# Nanobody edits against a YdhG-like domain-containing protein

Target, a YdhG-like domain-containing protein from Microbacteriaceae: MPNQFRSIDEFLESLPPEGRREAETLRSLVTSAHPGLTESIKWNSPNYSLGDIDLLTMNVPRSGPLRLILHKGTKVAEDKAAAPQFDGDPDGLLTWHSNIRASVRMSASDSDVIANVIRAWVASAT

Starting nanobody binder, numbered sequentially along the chain: QVQLVESGGGLVRTGGSLRLSCAASGSVSLFSEMKWYRQAPGLQREWIATISGWRLLYYASSVEGRFTGSRENEETVYLYLNNLEPEDTAVYYCEVSEPGREGGYWGQGTQVTVSS

This is the structural model for those sequences.
């Protein structure tokens, strides 16, 4: 596959200034959520894993704030008929896409709540 | 599960143009990359274009300058085929990928036939 980002810094450099600031903020929220998280480029995007399990990936929407995708990599089978089993989003910030996939848009006013959701998500994988 | 539908193929004369579409029919808006491939009779499937995110476009040298990709929305991409040559005759496929899925999603293809 030609022309992939080779690093998160290269990904950040590809963003316009406002998107870059959002991505830097999100990077800080994610990396502070658990000391064992490993940062890499997967799916041509910043990706965060705990051990061998991919859990969080940045996503650039067409317009509006950056998204963070919460998922469990390829090791956990998806079941479209099953409800998600996750108690870490009491304020309902997540948009669910399957029983194991969700997304949240960055919001400066919700930053602390998003950080708590991220921490709970990572904790659910341990 | 997401289903992909390629469309827009057909019969066209040398020098002609076509627009191919790739649309996801299950509402999945988390695609990180969308790729176009083609397979001519008796040949291996060939990568021809990648759309990464919304702004990064990459092309194989065999089509660069003649083909142009674009992403219409979260679920839909186009491939504009210009100055078509008989060697462009193939079934054209799209593949989309999203975080946490190996192999991505594939369509069943759309036939492009370029007559001399």
């Amino acid at each position: 596959m030609p022309n992939q980002f080779r690093s998160i810094d290269e990904f950040l450099e590809s963003l316009p200034p406002e998107g870059r600031r959002e991505a830097e903020t999100l990077r800080s929220l994610v990396t502070s959520a658990h000391p064992g998280l490993t940062e890499s480029i997967k799916w041509n995007s910043p990706n965060y894993s705990l051990g061998d399990i991919d859990l969080l990936t940045m996503n650039v929407p067409r317009s509006g704030p950056l998204r963070l995708i919460l998922h469990k990599g390829t090791k956990v089978a998806e079941d479209k008929a099953a409800a998600p089993q996750f108690d870490g989003d009491p304020d309902g910030l997540l948009t669910w896409h399957s029983n194991i996939r969700a997304s949240v848009r960055m919001s400066a006013s919700d930053s602390d709540v998003i950080a708590n959701v991220i921490r709970a998500w990572v904790a659910s994988a341990t | 599960q997401v289903q992909l539908v390629e469309s827009g193929g057909g019969l066209v004369r040398t020098g002609g143009s076509l627009r191919l579409s790739c649309a996801a029919s299950g509402s999945v808006s988390l695609f990180s990359e969308m790729k176009w491939y083609r397979q001519a009779p008796g040949l291996q499937r060939e990568w021809i274009a990648t759309i990464s995110g919304w702004r990064l476009l990459y092309y194989a040298s065999s089509v660069e300058g003649r083909f142009t990709g674009s992403r219409e929305n979260e679920e839909t991409v186009y491939l504009y085929l210009n100055n078509l040559e008989p060697e462009d005759t193939a079934v054209y496929y799209c593949e989309v990928s999203e975080p946490g899925r190996e192999g991505g999603y594939w369509g069943q293809g759309t036939q492009v036939t370029v007559s001399s």

All structures here are computed rather than measured, so every effect on binding is a prediction.

## Positions across the three CDRs

Taken together, Y58→F + P99→T + R101→V appear to favor binding over the starting design in the model. In CDR2, F58 rests against target N3 as the tyrosine did. In CDR3, T99 keeps the proline's contacts with target W43, T57 and I69 and adds H71. Binder R101 had a salt bridge to target E78 but also lay near the target's own R101, and valine gives up both the bridge and that like-charge pairing. Relief of repulsion may help, though the edits are not separated here. This variant becomes the reference, the design on which further edits are made.

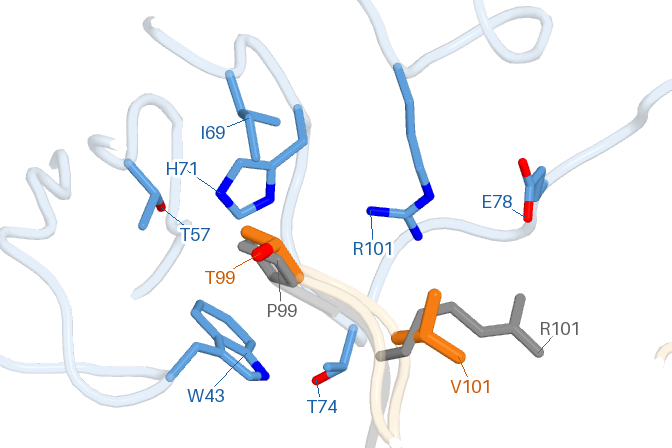
P99→T and R101→V near target W43, I69, H71, E78 and R101, with old side chains gray, new ones orange and target residues blue. Each close-up shows one of several predicted models, with close polar atoms joined by dashes; the text follows the consensus of the predictions, so the two can differ.

The W54→S variant is predicted to associate less readily than the reference. The large CDR2 tryptophan lay against target P61 and R62, whereas serine only grazes V60. A new backbone hydrogen bond from binder R71 to target R62 apparently does not repay the lost surface in this setting, and W54 stays.

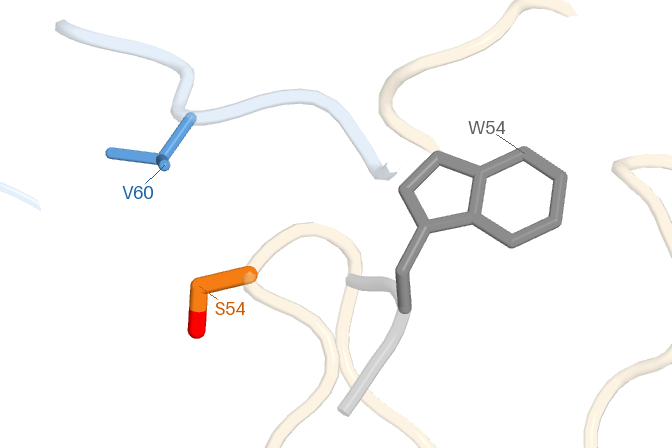
W54→S near target V60, with the old binder laid onto the new pose.

If S32→L + F58→S + T99→D is applied, binding is expected to fall sharply. The model finds no reliable placement for this variant, so only the old contacts offer clues. Leucine adds bulk beside target W43, serine removes the ring next to target N3, and aspartate brings charge toward the nonpolar side chains of target W43 and I69. Any of these could be costly, and none is kept.

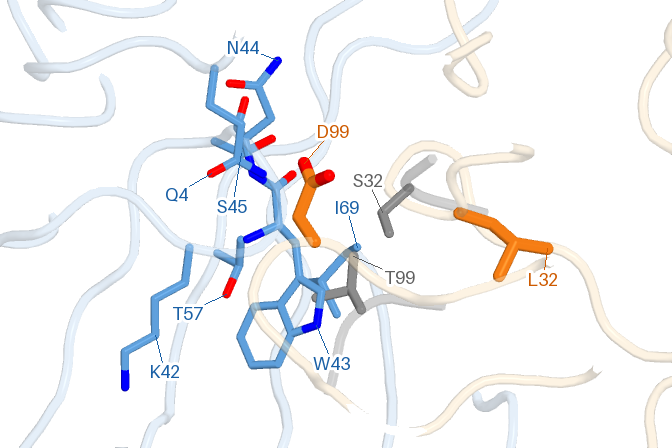
S32→L and T99→D laid onto the earlier pose, near target W43, N44, T57 and I69.

As a set, S29→G + W54→R + F58→Y appears to disfavor modelled binding strongly, again without a dependable pose. Glycine removes the CDR1 hydroxyl that hydrogen-bonded to target H97, and arginine brings positive charge toward target R62. Tyrosine at 58 was compatible with the starting complex, which makes the other edits likelier suspects. The reference is unchanged.

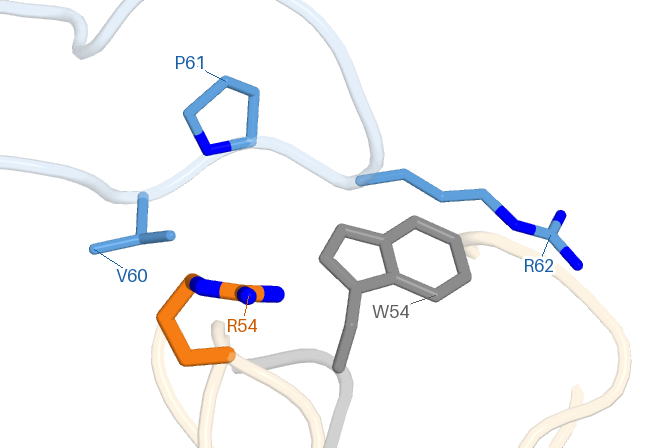
W54→R laid onto the earlier pose, near target V60, P61 and R62.

The S52→T + F58→Q + G100→T variant is predicted to associate far less readily than the reference. Binder position 52 loses its hydrogen bond to target N44, and Q58 meets target P2 in place of N3. T100 gains contact with target W43, I69 and H71 and hydrogen-bonds to target R101, where glycine made only glancing contact. Added contacts evidently do not guarantee a better design, and these edits are dropped.

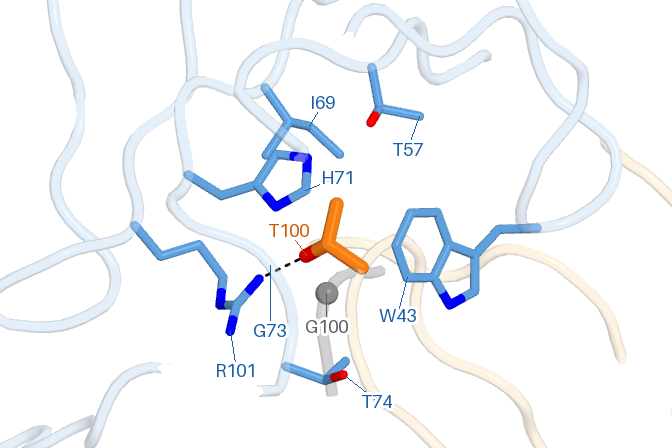
G100→T near target W43, I69, H71 and R101.

## CDR2 beside target F5 and S14

If L56→V is applied, binding is expected to go up. Valine keeps the hydrophobic contact with target F5, while binder E33 and S52 gain packing against target N44, and binder F58 reaches target Q4. The shorter side chain may let its neighbors settle closer to the target. V56 enters the reference.

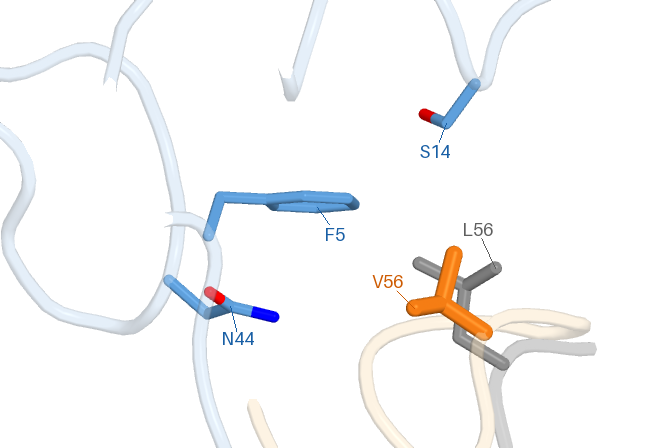
L56→V near target F5, S14 and N44.

Taken on its own, V56→Y appears to disfavor predicted binding. Tyrosine still touches target F5 and adds packing and a hydrogen bond with target S14, so the contacts alone do not explain the loss. Since valine outperforms both leucine and tyrosine, compactness probably matters more here than reach. V56 stays.

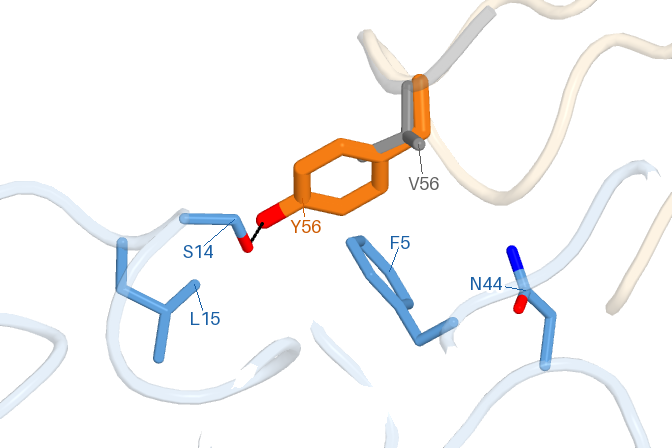
V56→Y near target F5, S14, L15 and N44.

The W54→S + L57→T + E102→G variant is predicted to associate more readily than the reference. This time S54 trades the tryptophan's contacts with target P61 and R62 for a hydrogen bond to the helical target residue S14. Binder position 57 has no consistent partner before or after, and G102 retains only a trace of the glutamate's contact with target T74.

Elsewhere, binder E33, T99 and the V101 backbone gain hydrogen bonds to target N44, N59 and W43, respectively, while binder S32 lets go of W43 and S52 of N44. W54→S was unfavorable alone, so its effect may depend on V56 or the accompanying edits. All three are carried into the reference.

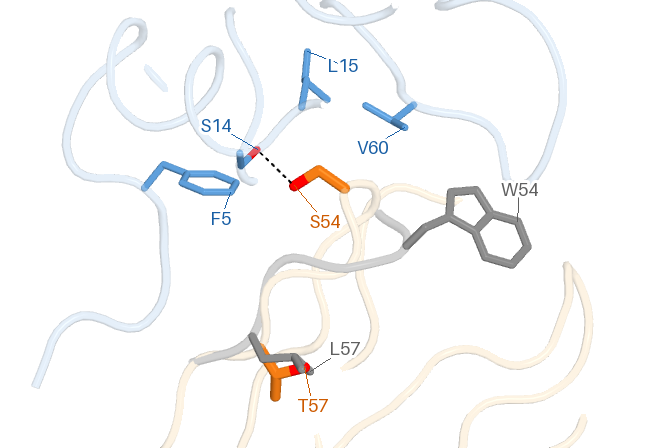
W54→S and L57→T near target F5, S14, L15 and V60, with the old binder laid onto the new pose.

## CDR3 and the other loops

If S29→I + Y59→E + G100→T is applied, binding is expected to drop steeply, and no trustworthy pose emerges. Isoleucine adds branched bulk where the binder backbone hydrogen-bonded to target R67. Glutamate replaces a tyrosine that only brushed target M1, and threonine replaces the flexible CDR3 glycine. Both variants containing G100→T fare very poorly, but neither isolates it. The edits are discarded.

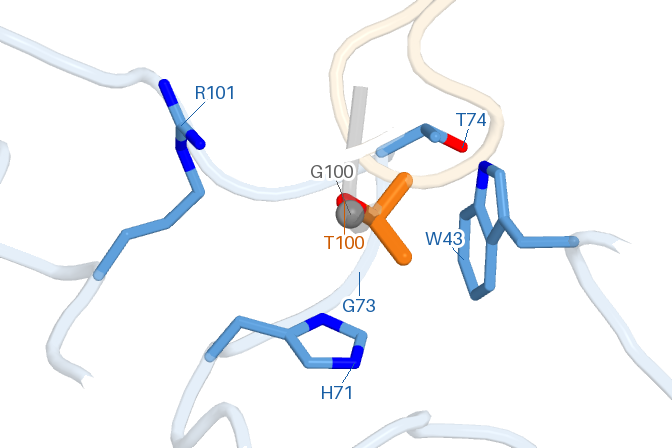
G100→T laid onto the earlier pose, near target W43, H71, G73, T74 and R101.

In combination, L30→D + S52→L + T99→P appears to disfavor computed binding. D30 forms a salt bridge with target R67 but gives up leucine's packing against target I69, H97 and R101. L52 makes only loose contacts where serine sat against target F5, and P99 cannot make threonine's hydrogen bond to target N59. The binder shifts, bringing its F31 against target I69 and H97 and separating its W47 and F58 from target N3. The reference stands.

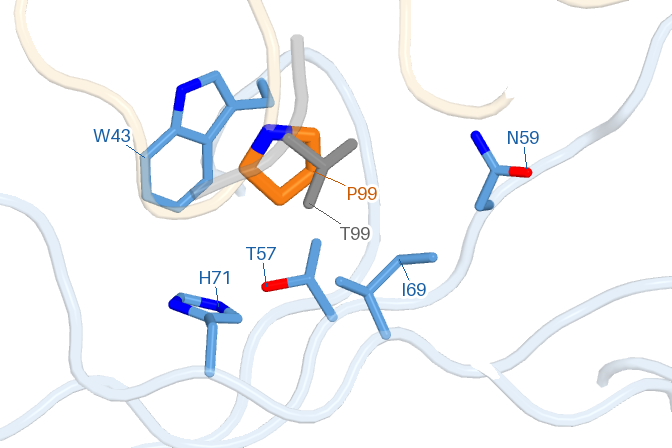
T99→P near target W43, T57, N59, I69 and H71.

The G100→R variant is predicted to associate far less readily than the reference and cannot be placed with confidence. Glycine lay lightly against target W43, H71, G73, T74 and R101. Arginine may crowd this site, repel target R101 or restrict the loop's backbone. Crowding or lost flexibility would also fit the threonine variants, and G100 stays.

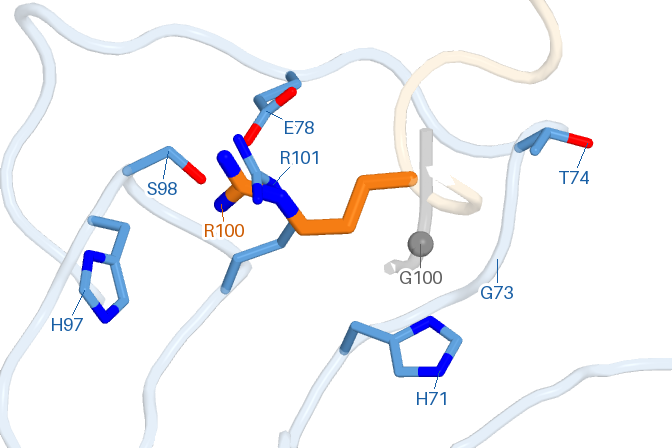
G100→R laid onto the earlier pose, near target H71, T74, E78, H97 and R101.

If F58→G is applied, binding is expected to go down sharply, with no credible pose remaining. In the reference, the phenylalanine ring lies along target P2, N3, Q4 and F5, and glycine removes that whole surface. The ring probably anchors the binder to the target's N-terminal loop, consistent with the poor variants carrying serine or glutamine here. F58 is retained.

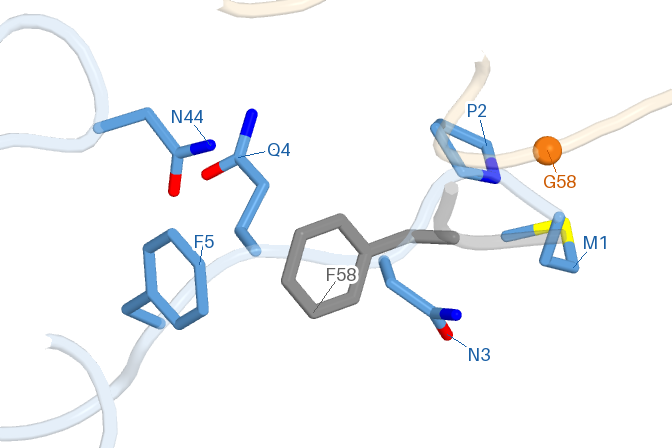
F58→G near target P2, N3, Q4 and F5.

Taken on its own, T99→P appears to disfavor predicted binding strongly. Proline keeps contact with target T57 and I69 and adds W43, but loses the hydrogen bond to target N59. The pose shifts, taking binder L30 off target I69 and H97 and breaking the backbone bond from binder S29 to target R67. Threonine thus seems to help hold CDR1 in position too, and it stays. The same edit cost less alongside L30→D + S52→L, so these effects do not simply add.

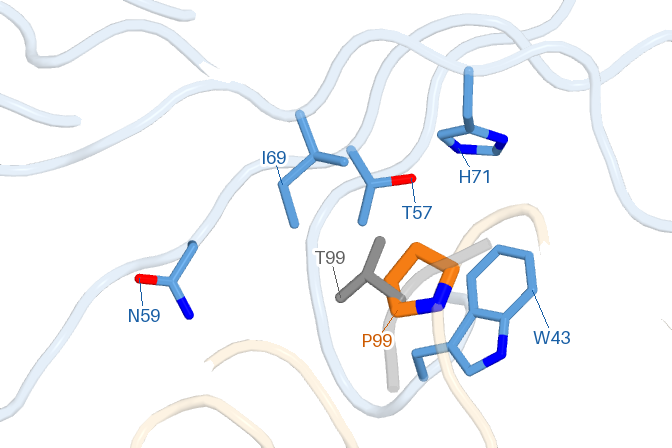
T99→P near target W43, T57, N59, I69 and H71.

## CDR1 near target R67 and H97

The L30→S variant is predicted to associate less readily than the reference. Serine hydrogen-bonds to target R67 but abandons leucine's contacts with target I69, H97 and R101. The binder shifts and its F31 moves against I69 and H97, while the hydrogen bonds from binder S29 to target R67 and from binder F31 and T99 to target N59 disappear. As in the aspartate variant, a polar link seems a poor exchange for hydrophobic packing, and L30 stays.

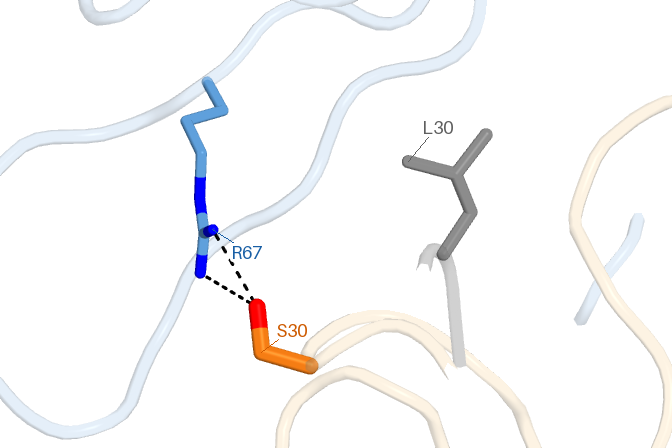
L30→S near target R67, with the old binder laid onto the new pose.

If S29→T is applied, binding is expected to fall substantially. Threonine loses the backbone hydrogen bond to target R67 and only skims target H97 and R101. Binder E98 gains salt bridges to target K80 and R101, but binder T99 and V101 lose their hydrogen bonds to target N59 and W43. The poor glycine, isoleucine and threonine variants together suggest that serine best supports the local loop geometry, although only threonine is tested alone. S29 is kept.

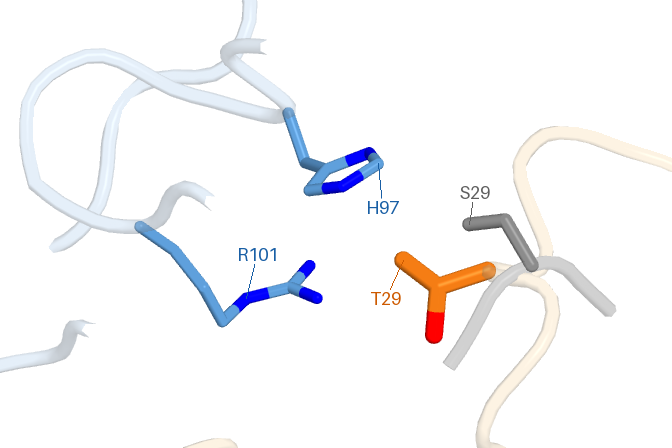
S29→T near target H97 and R101.

## The interface as a whole

The best design carries W54→S + L56→V + L57→T + Y58→F + P99→T + R101→V + E102→G. It is predicted to bind far better than the start, with a confidently modelled interface.

Final binder: QVQLVESGGGLVRTGGSLRLSCAASGSVSLFSEMKWYRQAPGLQREWIATISGSRVTFYASSVEGRFTGSRENEETVYLYLNNLEPEDTAVYYCEVSETGVGGGYWGQGTQVTVSS

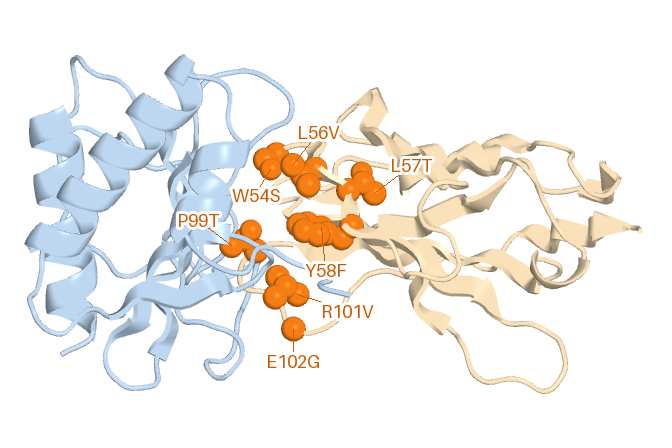
The whole final complex, with the target pale blue, the binder pale orange and side chains that differ from the start as orange spheres.

The predictions favor an aromatic ring at binder position 58 along target P2 to F5, with compact V56 against F5. In CDR1, they favor serine at 29, its backbone bonded to target R67, and hydrophobic leucine at 30 against target I69, H97 and R101. In CDR3, they favor threonine at 99, which combines packing on target T57 and I69 with a hydrogen bond to N59, followed by glycine at 100. Binder S54 near target S14 and uncharged V101 near target W43 belong to the best design, but are supported only in combination with other edits.

The predictions argue against removing the ring at 58, adding bulk at 29, 56 or 100, placing small polar residues at 30, or restoring proline at 99. New salt bridges and hydrogen bonds do not make up for disturbing these positions in the modelled variants.